# Reading a nanobody interface on a rhodanese domain

The target is a rhodanese domain-containing protein from Pseudomonadota. Every structure and every binding effect described here is computed; nothing has been measured.

Target sequence: MIDEKTPQETWLQLKSDVNAILIDVRTPQEWDRIGYPDLLSLGKDVVRVSVQNIVGERNDKFVLDLKAAGIQPEQKLYFICRSGKRSLLAADLAQQAGFHNVINVTDGFEGPADQTGNTGTIAGWLAEKLPAIQPI
Starting nanobody, numbered sequentially along the chain: EVQLVESGGGLVQPGGSLRLSCTTSTSLSDFKALGWYRQAPGKQRELVASIIGETKIKYADSMKGRFTISRDNARNTVFLEMNNLTTEDTAVYYCNAISPPTKYYSRSYWGQGTQVTVSS

Here is the predicted structure of the unmutated complex.
């Protein structure tokens, strides 16, 4: 069973727990075009490792990439993606690999699209007005 | 391993000018993009200017032609020339460099920031 937390709950945990780590499992194209969480005021940085690429091919080295990024088993790992689905997969993969403290961030970075097709307005990191890096 | 070191910040009067420098420990050509961000008190970090590749330059709308970003490949240095400064430009300025992404990850690097204070 994968625990779930909202973006706001995740922010509070990242602020209060030195061992809490945020992992963004979206694609590099999404990071470049949309941006990503900005943890500067917390003295942290988001770890960015894709669980799959833009065409849906799984990253066969996902767990190895987490370890190469310095992720330790005792850390509390919050996984975030666009809307919560890929990050649930990522959390499950990490748990199967022995990372026991895994949490899925519900609604993700952008959340669902509104009636006009725009994201970041209904739910998610952006809709909750949490700090984000603007795209280049 | 990759290090970015900003310099050139300080106290300046309104209407004044400053030039910020960011020196990288590796060739500027190793990066897909180079840029400057700033964070004013009580605000989120915002993009100021960027160079993508060698020549594609972008400025935030609020700079209104007052700022110029440039690069010196021979010195591994990115510059931000700031003119007609106002108190609203008071912020910590951060250098940013982005490596070309792989299929599944990218790396970005940040300097520790340099304070710019516009005050009389």
């Amino acid at each position: 069973m994968i625990d779930e937390k909202t973006p706001q709950e995740t922010w509070l945990q990242l602020k209060s727990d030195v061992n809490a780590i945020l992992i963004d499992v979206r694609t590099p194209q999404e990071w470049d075009r949309i941006g990503y969480p900005d943890l500067l005021s917390l003295g942290k940085d988001v770890v960015r490792v894709s669980v799959q690429n833009i065409v849906g091919e799984r990253n066969d080295k996902f767990v190895l990439d987490l370890k190469a990024a310095g992720i330790q088993p005792e850390q509390k790992l919050y996984f975030i993606c666009r809307s919560g689905k890929r990050s649930l997969l990522a959390a499950d993969l990490a748990q199967q690999a022995g990372f026991h403290n895994v949490i899925n961030v519900t609604d993700g970075f952008e959340g669902p699209a509104d009636q006009t097709g725009n994201t970041g307005t209904i739910a998610g990191w952006l809709a909750e007005k949490l700090p984000a890096i603007q795209p280049i | 391993e990759v290090q970015l070191v900003e310099s050139g910040g300080g106290l300046v009067q309104p209407g004044g000018s400053l030039r910020l420098s960011c020196t990288t420990s590796t060739s500027l050509s190793d990066f897909k993009a180079l840029g400057w961000y700033r964070q004013a008190p009580g605000k989120q970090r915002e993009l100021v200017a960027s160079i993508i590749g060698e020549t594609k330059i972008k400025y935030a709308d609020s700079m209104k032609g007052r700022f110029t970003i440039s690069r010196d490949n021979a010195r591994n240095t990115v510059f931000l020339e700031m003119n007609n400064l106002t108190t609203e430009d008071t912020a910590v300025y951060y250098c940013n460099a982005i490596s070309p992404p792989t299929k599944y990850y990218s790396r970005s690097y940040w300097g520790q920031g340099t304070q710019v204070t516009v005050s009389s």

## The tip of CDR3

What happens when two swaps near the tip of the nanobody's CDR3 loop, Pro101Ser and Lys103Gln, are made together? The pair is predicted to improve binding, so both carry forward. Ser101 still packs against the target's Pro28, as the proline did. Lys103 gives up a salt bridge with the target's Glu57, while Gln103 forms a hydrogen bond with Asn53. Nearby, the side chain of the binder's Tyr104 gains a hydrogen bond to the backbone of Glu57. A polar, uncharged side chain may simply suit Asn53 well, though the two swaps cannot be separated.

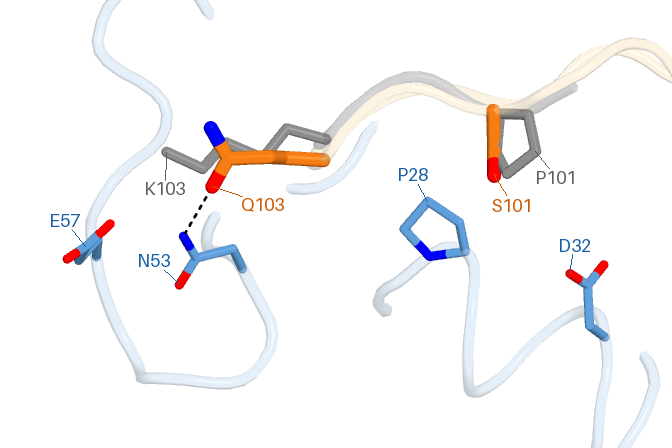
Close-up of Lys103Gln and Pro101Ser, with old side chains in gray, new ones in orange and the target's Pro28, Asp32, Asn53 and Glu57 in blue. Here and below, any dashes link polar atoms that lie close in one sampled model; a bond that most other predictions lack is treated as absent in the text.

Further along the loop, what do Tyr105Asp and Ser106Tyr do to the current lead? Together they are predicted to impair binding severely, and neither is kept. In the lead, Tyr105 packs on the target's Val49 and Ser106 on Trp31. The model finds no dependable placement for this candidate, so its new contacts cannot be read. One plausible factor is that a small, charged aspartate is a poor stand-in for an aromatic ring beside a valine.

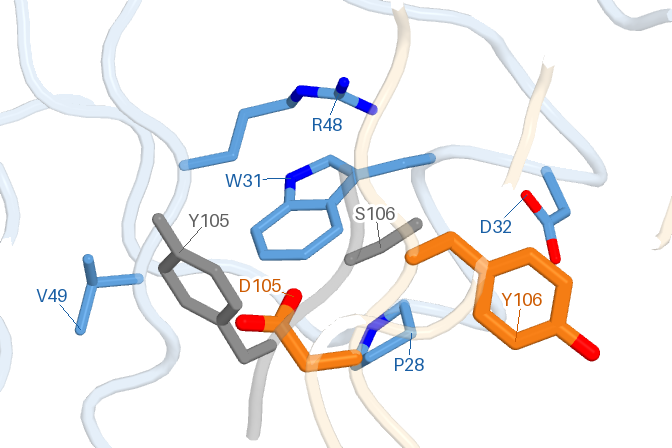
Close-up of Ser106Tyr and Tyr105Asp, the candidate laid onto the earlier design's pose, with the target's Pro28, Trp31, Asp32, Arg48 and Val49.

## CDR2 and CDR3 together

Suppose CDR2 changes too: Ser50Ala there, with Thr102Asn and Tyr105Glu in CDR3. Is the candidate better or worse? It is predicted to be very harmful, and the current lead stands. The whole binder settles in a different pose. Residue 50 moves from the target's Ile136 to Leu40, Asn102 loses a light touch on Pro28, and Glu105 merely grazes Ala69 where Tyr105 had packed on Val49. Again a charged side chain replaces an aromatic one, which may contribute, but the altered pose hides each swap's share.

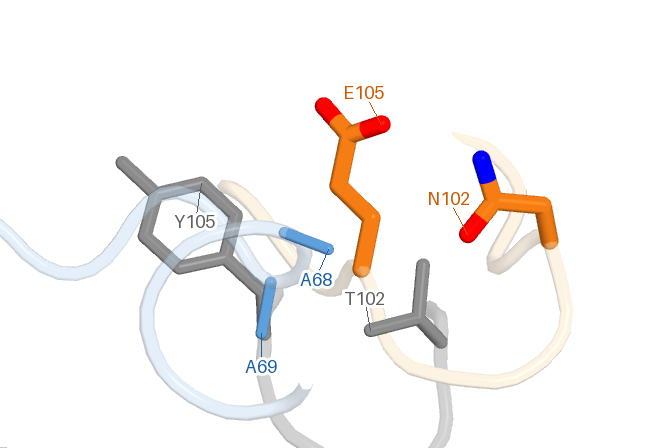
Close-up of Tyr105Glu and Thr102Asn, the old binder laid onto the new pose, with the target's Ala68 and Ala69.

How does the lead respond to Lys58Met in CDR2 with Tyr105Val and Ser108Glu in CDR3? Binding is predicted to suffer badly, so none of the three is adopted. Lys58 had a side-chain hydrogen bond to the backbone of Ile136; Met58 packs on the target's Lys44 instead. Val105 now rests on Gln134. Glu108 keeps a hydrogen bond to Tyr36 but loses the one to Arg48. The pose shifts, and contacts from Ala33, Tyr37 and Gln44 disappear. Methionine cannot replace lysine's charged hydrogen-bonding group, which may be part of the cost.

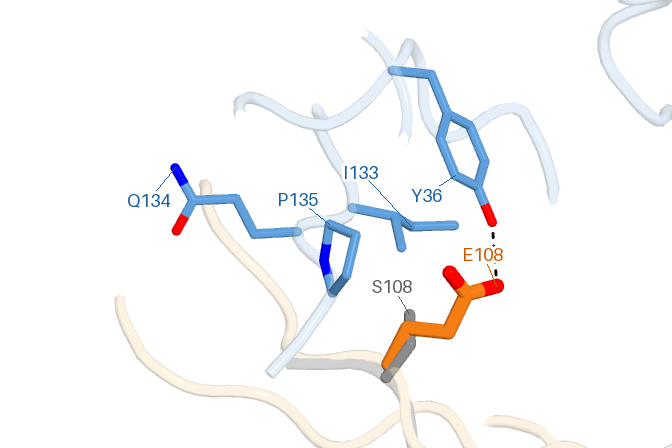
Close-up of Ser108Glu, the old binder laid onto the new pose, with the target's Tyr36, Ile133, Gln134 and Pro135.

## The centre of CDR3

Can the loop take Ser101Tyr, Tyr104His and Arg107Leu at once? The trio is predicted to impair binding strongly, and the lead is unchanged. Yet Tyr101 looks good on its own: it keeps Pro28 and adds packing and a hydrogen bond to the target's Asp32. The losses lie elsewhere. Tyr104 had packed on Ser50, Gln52, Asn53, Arg58 and Asn59, with side-chain hydrogen bonds to the backbones of Glu57 and Arg58. His104 keeps the backbone hydrogen bonds to Ser50, but packs only on Asn59. Its smaller ring probably covers less of the target.

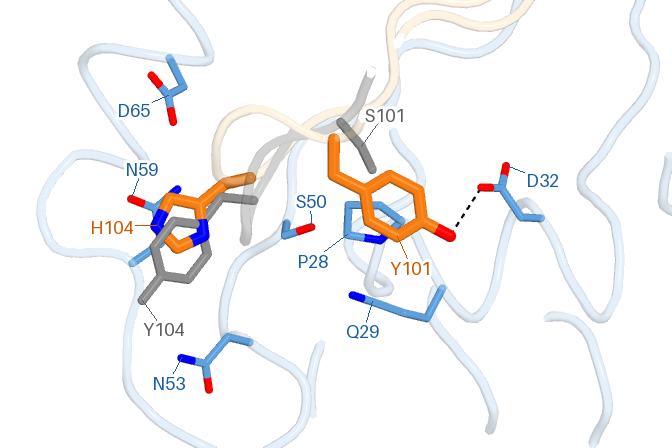
Close-up of Tyr104His and Ser101Tyr, with the target's Pro28, Gln29, Asp32, Ser50, Asn53, Asn59 and Asp65.

## All three loops

Now one swap in each loop: Gly35Ala in CDR1, Ser50Met in CDR2 and Tyr104Met in CDR3. What follows? A large predicted loss of binding, and the lead stays put. No reliable placement emerges for the candidate. What is at stake is clear from the lead, where Gly35 touches Ile136 lightly, Ser50 packs on it, and Tyr104 makes its broad set of contacts. Methionine has neither the ring nor the hydroxyl of tyrosine, a likely handicap at 104.

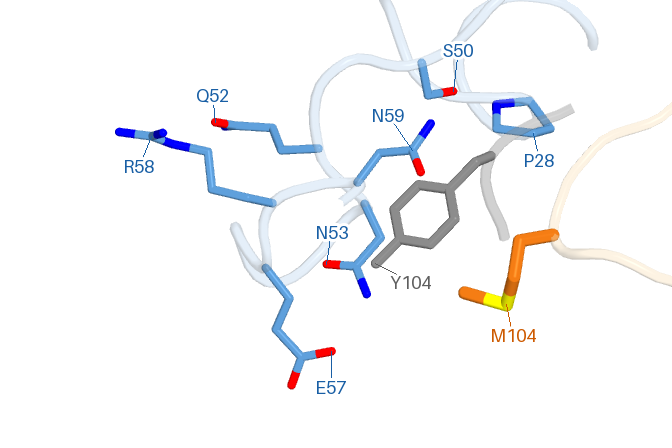
Close-up of Tyr104Met, the candidate laid onto the earlier design's pose, with the target's Pro28, Ser50, Gln52, Asn53, Glu57, Arg58 and Asn59.

What about Asp30Ser in CDR1, joined by Gln103Lys and Arg107Lys in CDR3? This candidate is predicted to be highly harmful, and Gln103 remains. Lys103 does regain the salt bridge with Glu57, but the hydrogen bond to Asn53 goes. Residue 30 has no steady target contact before or after, Lys107 loses a faint touch on Arg48, and Gln44 drops its hydrogen bond to the backbone of Lys129. The contacts do not explain so large a drop.

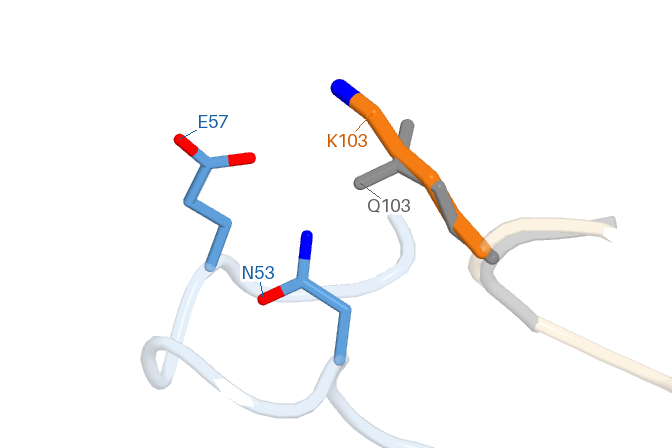
Close-up of Gln103Lys, with the target's Asn53 and Glu57.

Does trimming side chains help, with Lys32Ala in CDR1 plus Ser101Gly and Gln103Asn in CDR3? The prediction is a severe loss of binding, and all three residues stay as they were. The candidate has no trustworthy placement. In the lead, Lys32 forms a salt bridge with the target's Asp32, Ser101 packs on Pro28 and Gln103 bonds to Asn53. Alanine carries no charge to pair with Asp32, so that loss may matter.

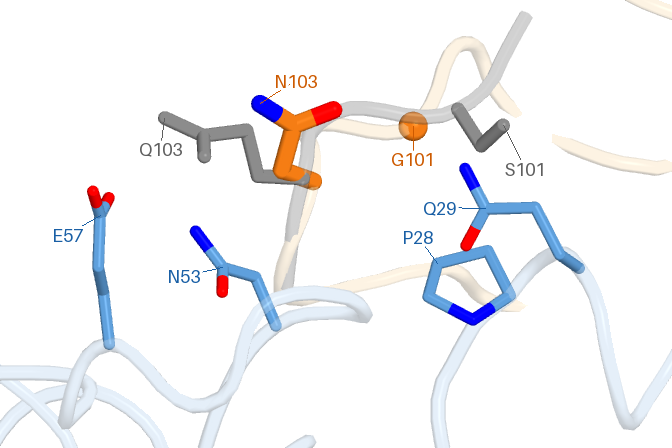
Close-up of Gln103Asn and Ser101Gly, with the target's Pro28, Gln29, Asn53 and Glu57.

And if two positions become glycine, through Lys58Gly in CDR2 and Ser108Gly in CDR3? Binding is again predicted to be much weaker, so the lead keeps both side chains. Lys58 loses its hydrogen bond to the backbone of Ile136. Ser108 loses those to Tyr36 and Arg48, leaving only a slight touch on Arg48, and the binder's Arg45 no longer packs on Ile133. Glycine has no side chain with which to make these contacts, a reasonable partial explanation.

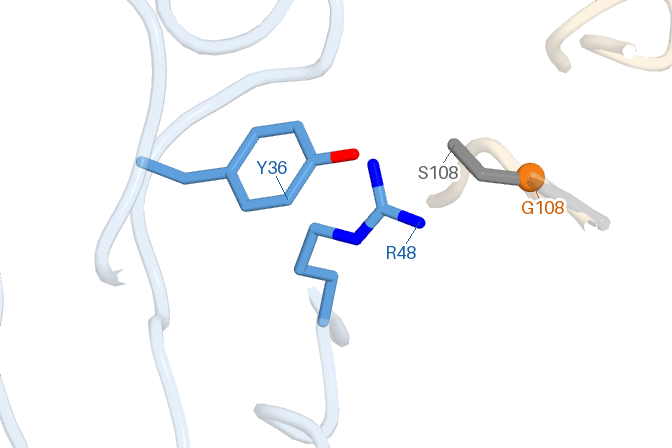
Close-up of Ser108Gly, with the target's Tyr36 and Arg48.

Would Leu34Trp in CDR1, with Tyr104His and Ser106Thr in CDR3, fare any differently? The set is predicted to be very harmful and is dropped. Trp34 touches Ile136 no more firmly than leucine did, and Thr106 still packs on Trp31. His104 again gives up most of tyrosine's packing and its side-chain hydrogen bonds, while Gln103 loses Asn53. Leu47 gains packing on Gln134, evidently not enough to compensate. The reduced reach of histidine is the likeliest visible weakness.

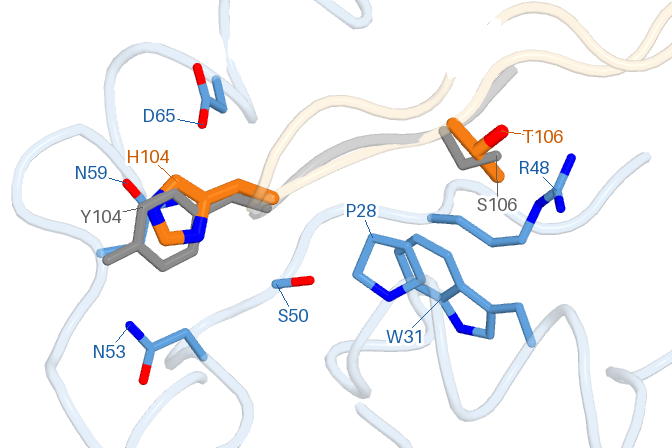
Close-up of Tyr104His and Ser106Thr, with the target's Pro28, Trp31, Arg48, Ser50, Asn53, Asn59 and Asp65.

## The CDR3 tip revisited

Is the tip open to greasier side chains, Thr102Ile and Gln103Phe? Together they are predicted to impair binding greatly, and the lead holds. Ile102 has no steady contact with the target, and Phe103 only brushes Pro28, having lost the hydrogen bond to Asn53. Leu47 does gain packing on Gln134. Phenylalanine cannot form a side-chain hydrogen bond like glutamine's, which may explain some of the loss.

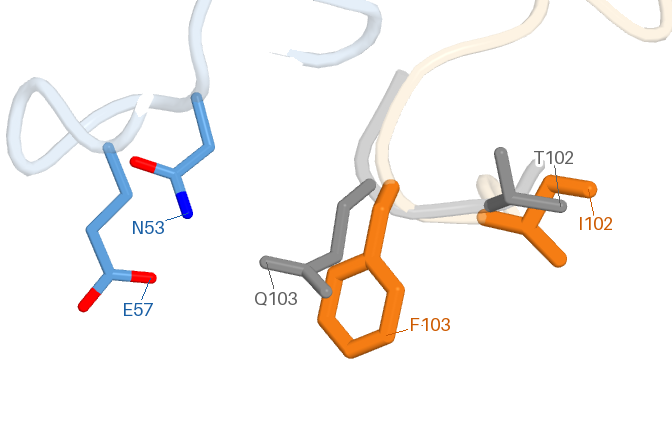
Close-up of Gln103Phe and Thr102Ile, with the target's Asn53 and Glu57.

What if Gln103Phe comes instead with Ser101Asn and Arg107Lys? The predicted harm is just as plainly large, and no swap is retained. Asn101 still packs on Pro28, and Lys107 grazes Arg48 as arginine did. The clearest change is at 103, where the aromatic ring lightly touches Pro28 and Asn53 but makes no hydrogen bond. That fits a preference for a polar side chain here, without proving it.

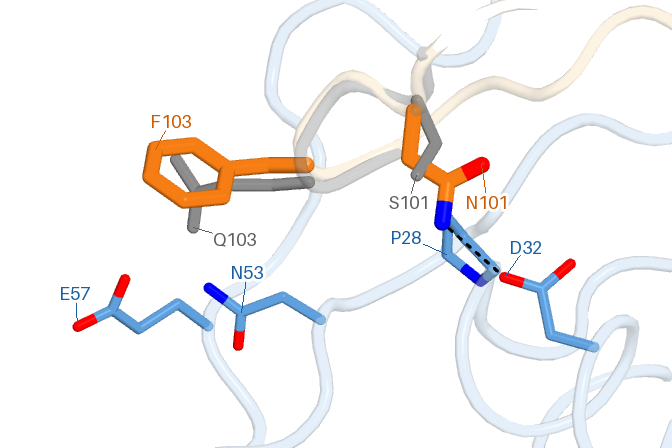
Close-up of Gln103Phe and Ser101Asn, with the target's Pro28, Asp32, Asn53 and Glu57.

## CDR2, CDR1 and the end of CDR3

Consider larger changes in bulk: Ser50Tyr in CDR2 with Gln103Met and Tyr104Met in CDR3. Where does binding go? Sharply down, by prediction, and the lead survives intact. The binder adopts a different pose, in which Tyr50 packs on Leu40 rather than Ile136, Met103 has no steady contact, and Met104 packs on Trp31, away from tyrosine's former neighbours. A bulky side chain at 50 may not fit the original pose, but the three effects are entangled.

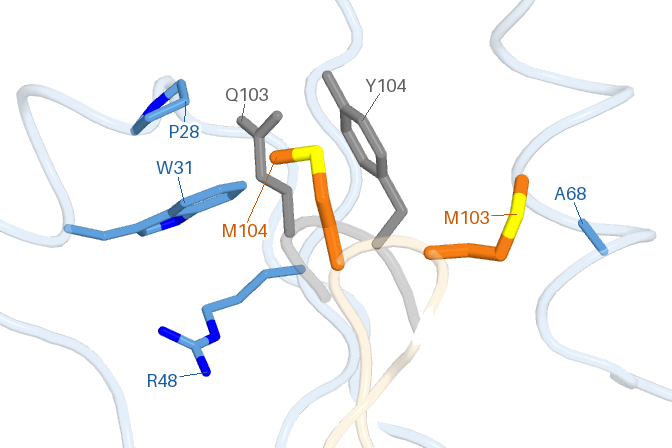
Close-up of Tyr104Met and Gln103Met, the old binder laid onto the new pose, with the target's Pro28, Trp31, Arg48 and Ala68.

How about Ala33Lys in CDR1, Ser50Gly in CDR2 and Ser108Ile in CDR3? This combination is predicted to improve binding, and all three swaps join the lead. Lys33 still packs on Ile136 and adds a salt bridge with Asp32, plus side-chain hydrogen bonds to the backbones of Asp32 and Ile136. Gly50 touches Ile136 only lightly, while Tyr37, Ile52 and Lys58 now pack on it. Ile108 trades hydrogen bonds for packing on Tyr36 and Arg48. Leu47 loses a backbone hydrogen bond to Gln134, and Ile98 its contact with Ile136. Lysine's positive charge opposite Asp32 is a natural candidate for part of the gain.

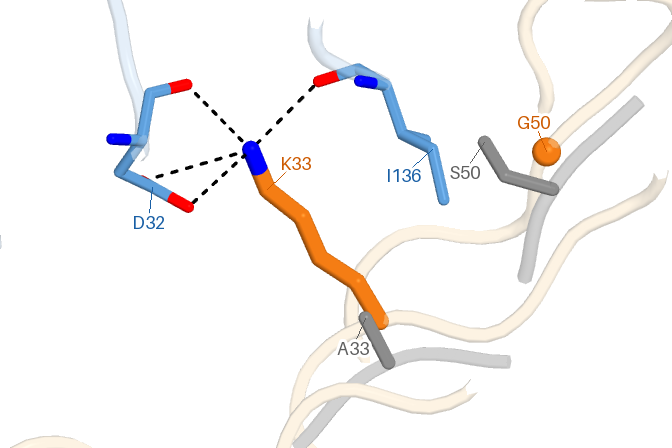
Close-up of Ala33Lys and Ser50Gly, with the target's Asp32 and Ile136.

Finally for CDR3, what do Ile98Ser, Ser101Pro and Arg107Lys do to this updated lead? They are predicted to be helpful, and all three are kept. Pro101, the starting residue restored, packs on both Pro28 and Asp32. Residues 98 and 107 have no steady target contact before or after. Around them, the backbone of Thr102 gains a hydrogen bond to Gln29, Gln103 packs on Asn53, and Tyr105 hydrogen-bonds to Asp65. Tyr104 loses one backbone hydrogen bond to Ser50 and its packing there. Proline's rigidity may help hold the loop, though the swaps were not separated.

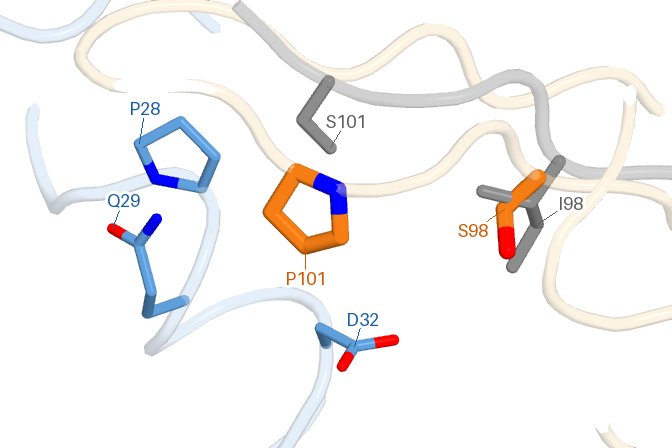
Close-up of Ser101Pro and Ile98Ser, with the target's Pro28, Gln29 and Asp32.

The best design overall is this last one, predicted to bind far better than the start. It carries Lys33, Gly50, Ser98, Gln103, Lys107 and Ile108, with Pro101 as at the outset.

Final nanobody sequence: EVQLVESGGGLVQPGGSLRLSCTTSTSLSDFKKLGWYRQAPGKQRELVAGIIGETKIKYADSMKGRFTISRDNARNTVFLEMNNLTTEDTAVYYCNASSPPTQYYSKIYWGQGTQVTVSS

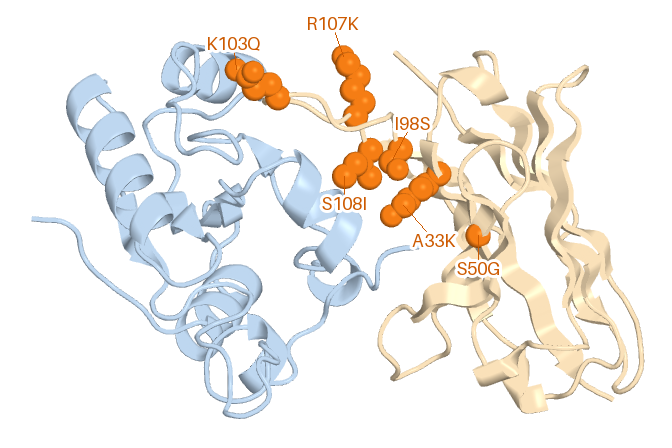
The whole final complex, with the target in pale blue, the binder in pale orange and the side chains that differ from the start as orange spheres.

## What this target wants from a binder

The predictions favor positive charge in CDR1 facing the target's Asp32: Lys32 and Lys33 both pair with it in the final design. At 58, lysine is the safer choice, since candidates with methionine or glycine there fare badly.

In CDR3, they favor keeping Tyr104, whose ring and hydroxyl serve the stretch from Gln52 to Asn59; every candidate with histidine or methionine there loses heavily. Tyr105 also looks worth keeping over aspartate, glutamate or valine. Position 103 appears to want glutamine beside Asn53, as candidates swapping it for lysine, asparagine, phenylalanine or methionine all do poorly. At 108, isoleucine against Tyr36 and Arg48 belongs to an improved design, whereas glutamate and glycine do not.

Some lessons stay loose, because the swaps always came in groups. Bulk at 50 is best avoided, and glycine is accepted, but alanine appeared only in a losing group. Serine and proline at 101 each feature in an improved design, so the surrounding loop seems to matter as much as the residue. The framework residues Tyr37, Gln44, Arg45, Leu47 and Trp110 also line the final interface, near Asp38 and the target's tail from Lys129 to Ile136. They were never swapped, so keeping them is prudent rather than proven.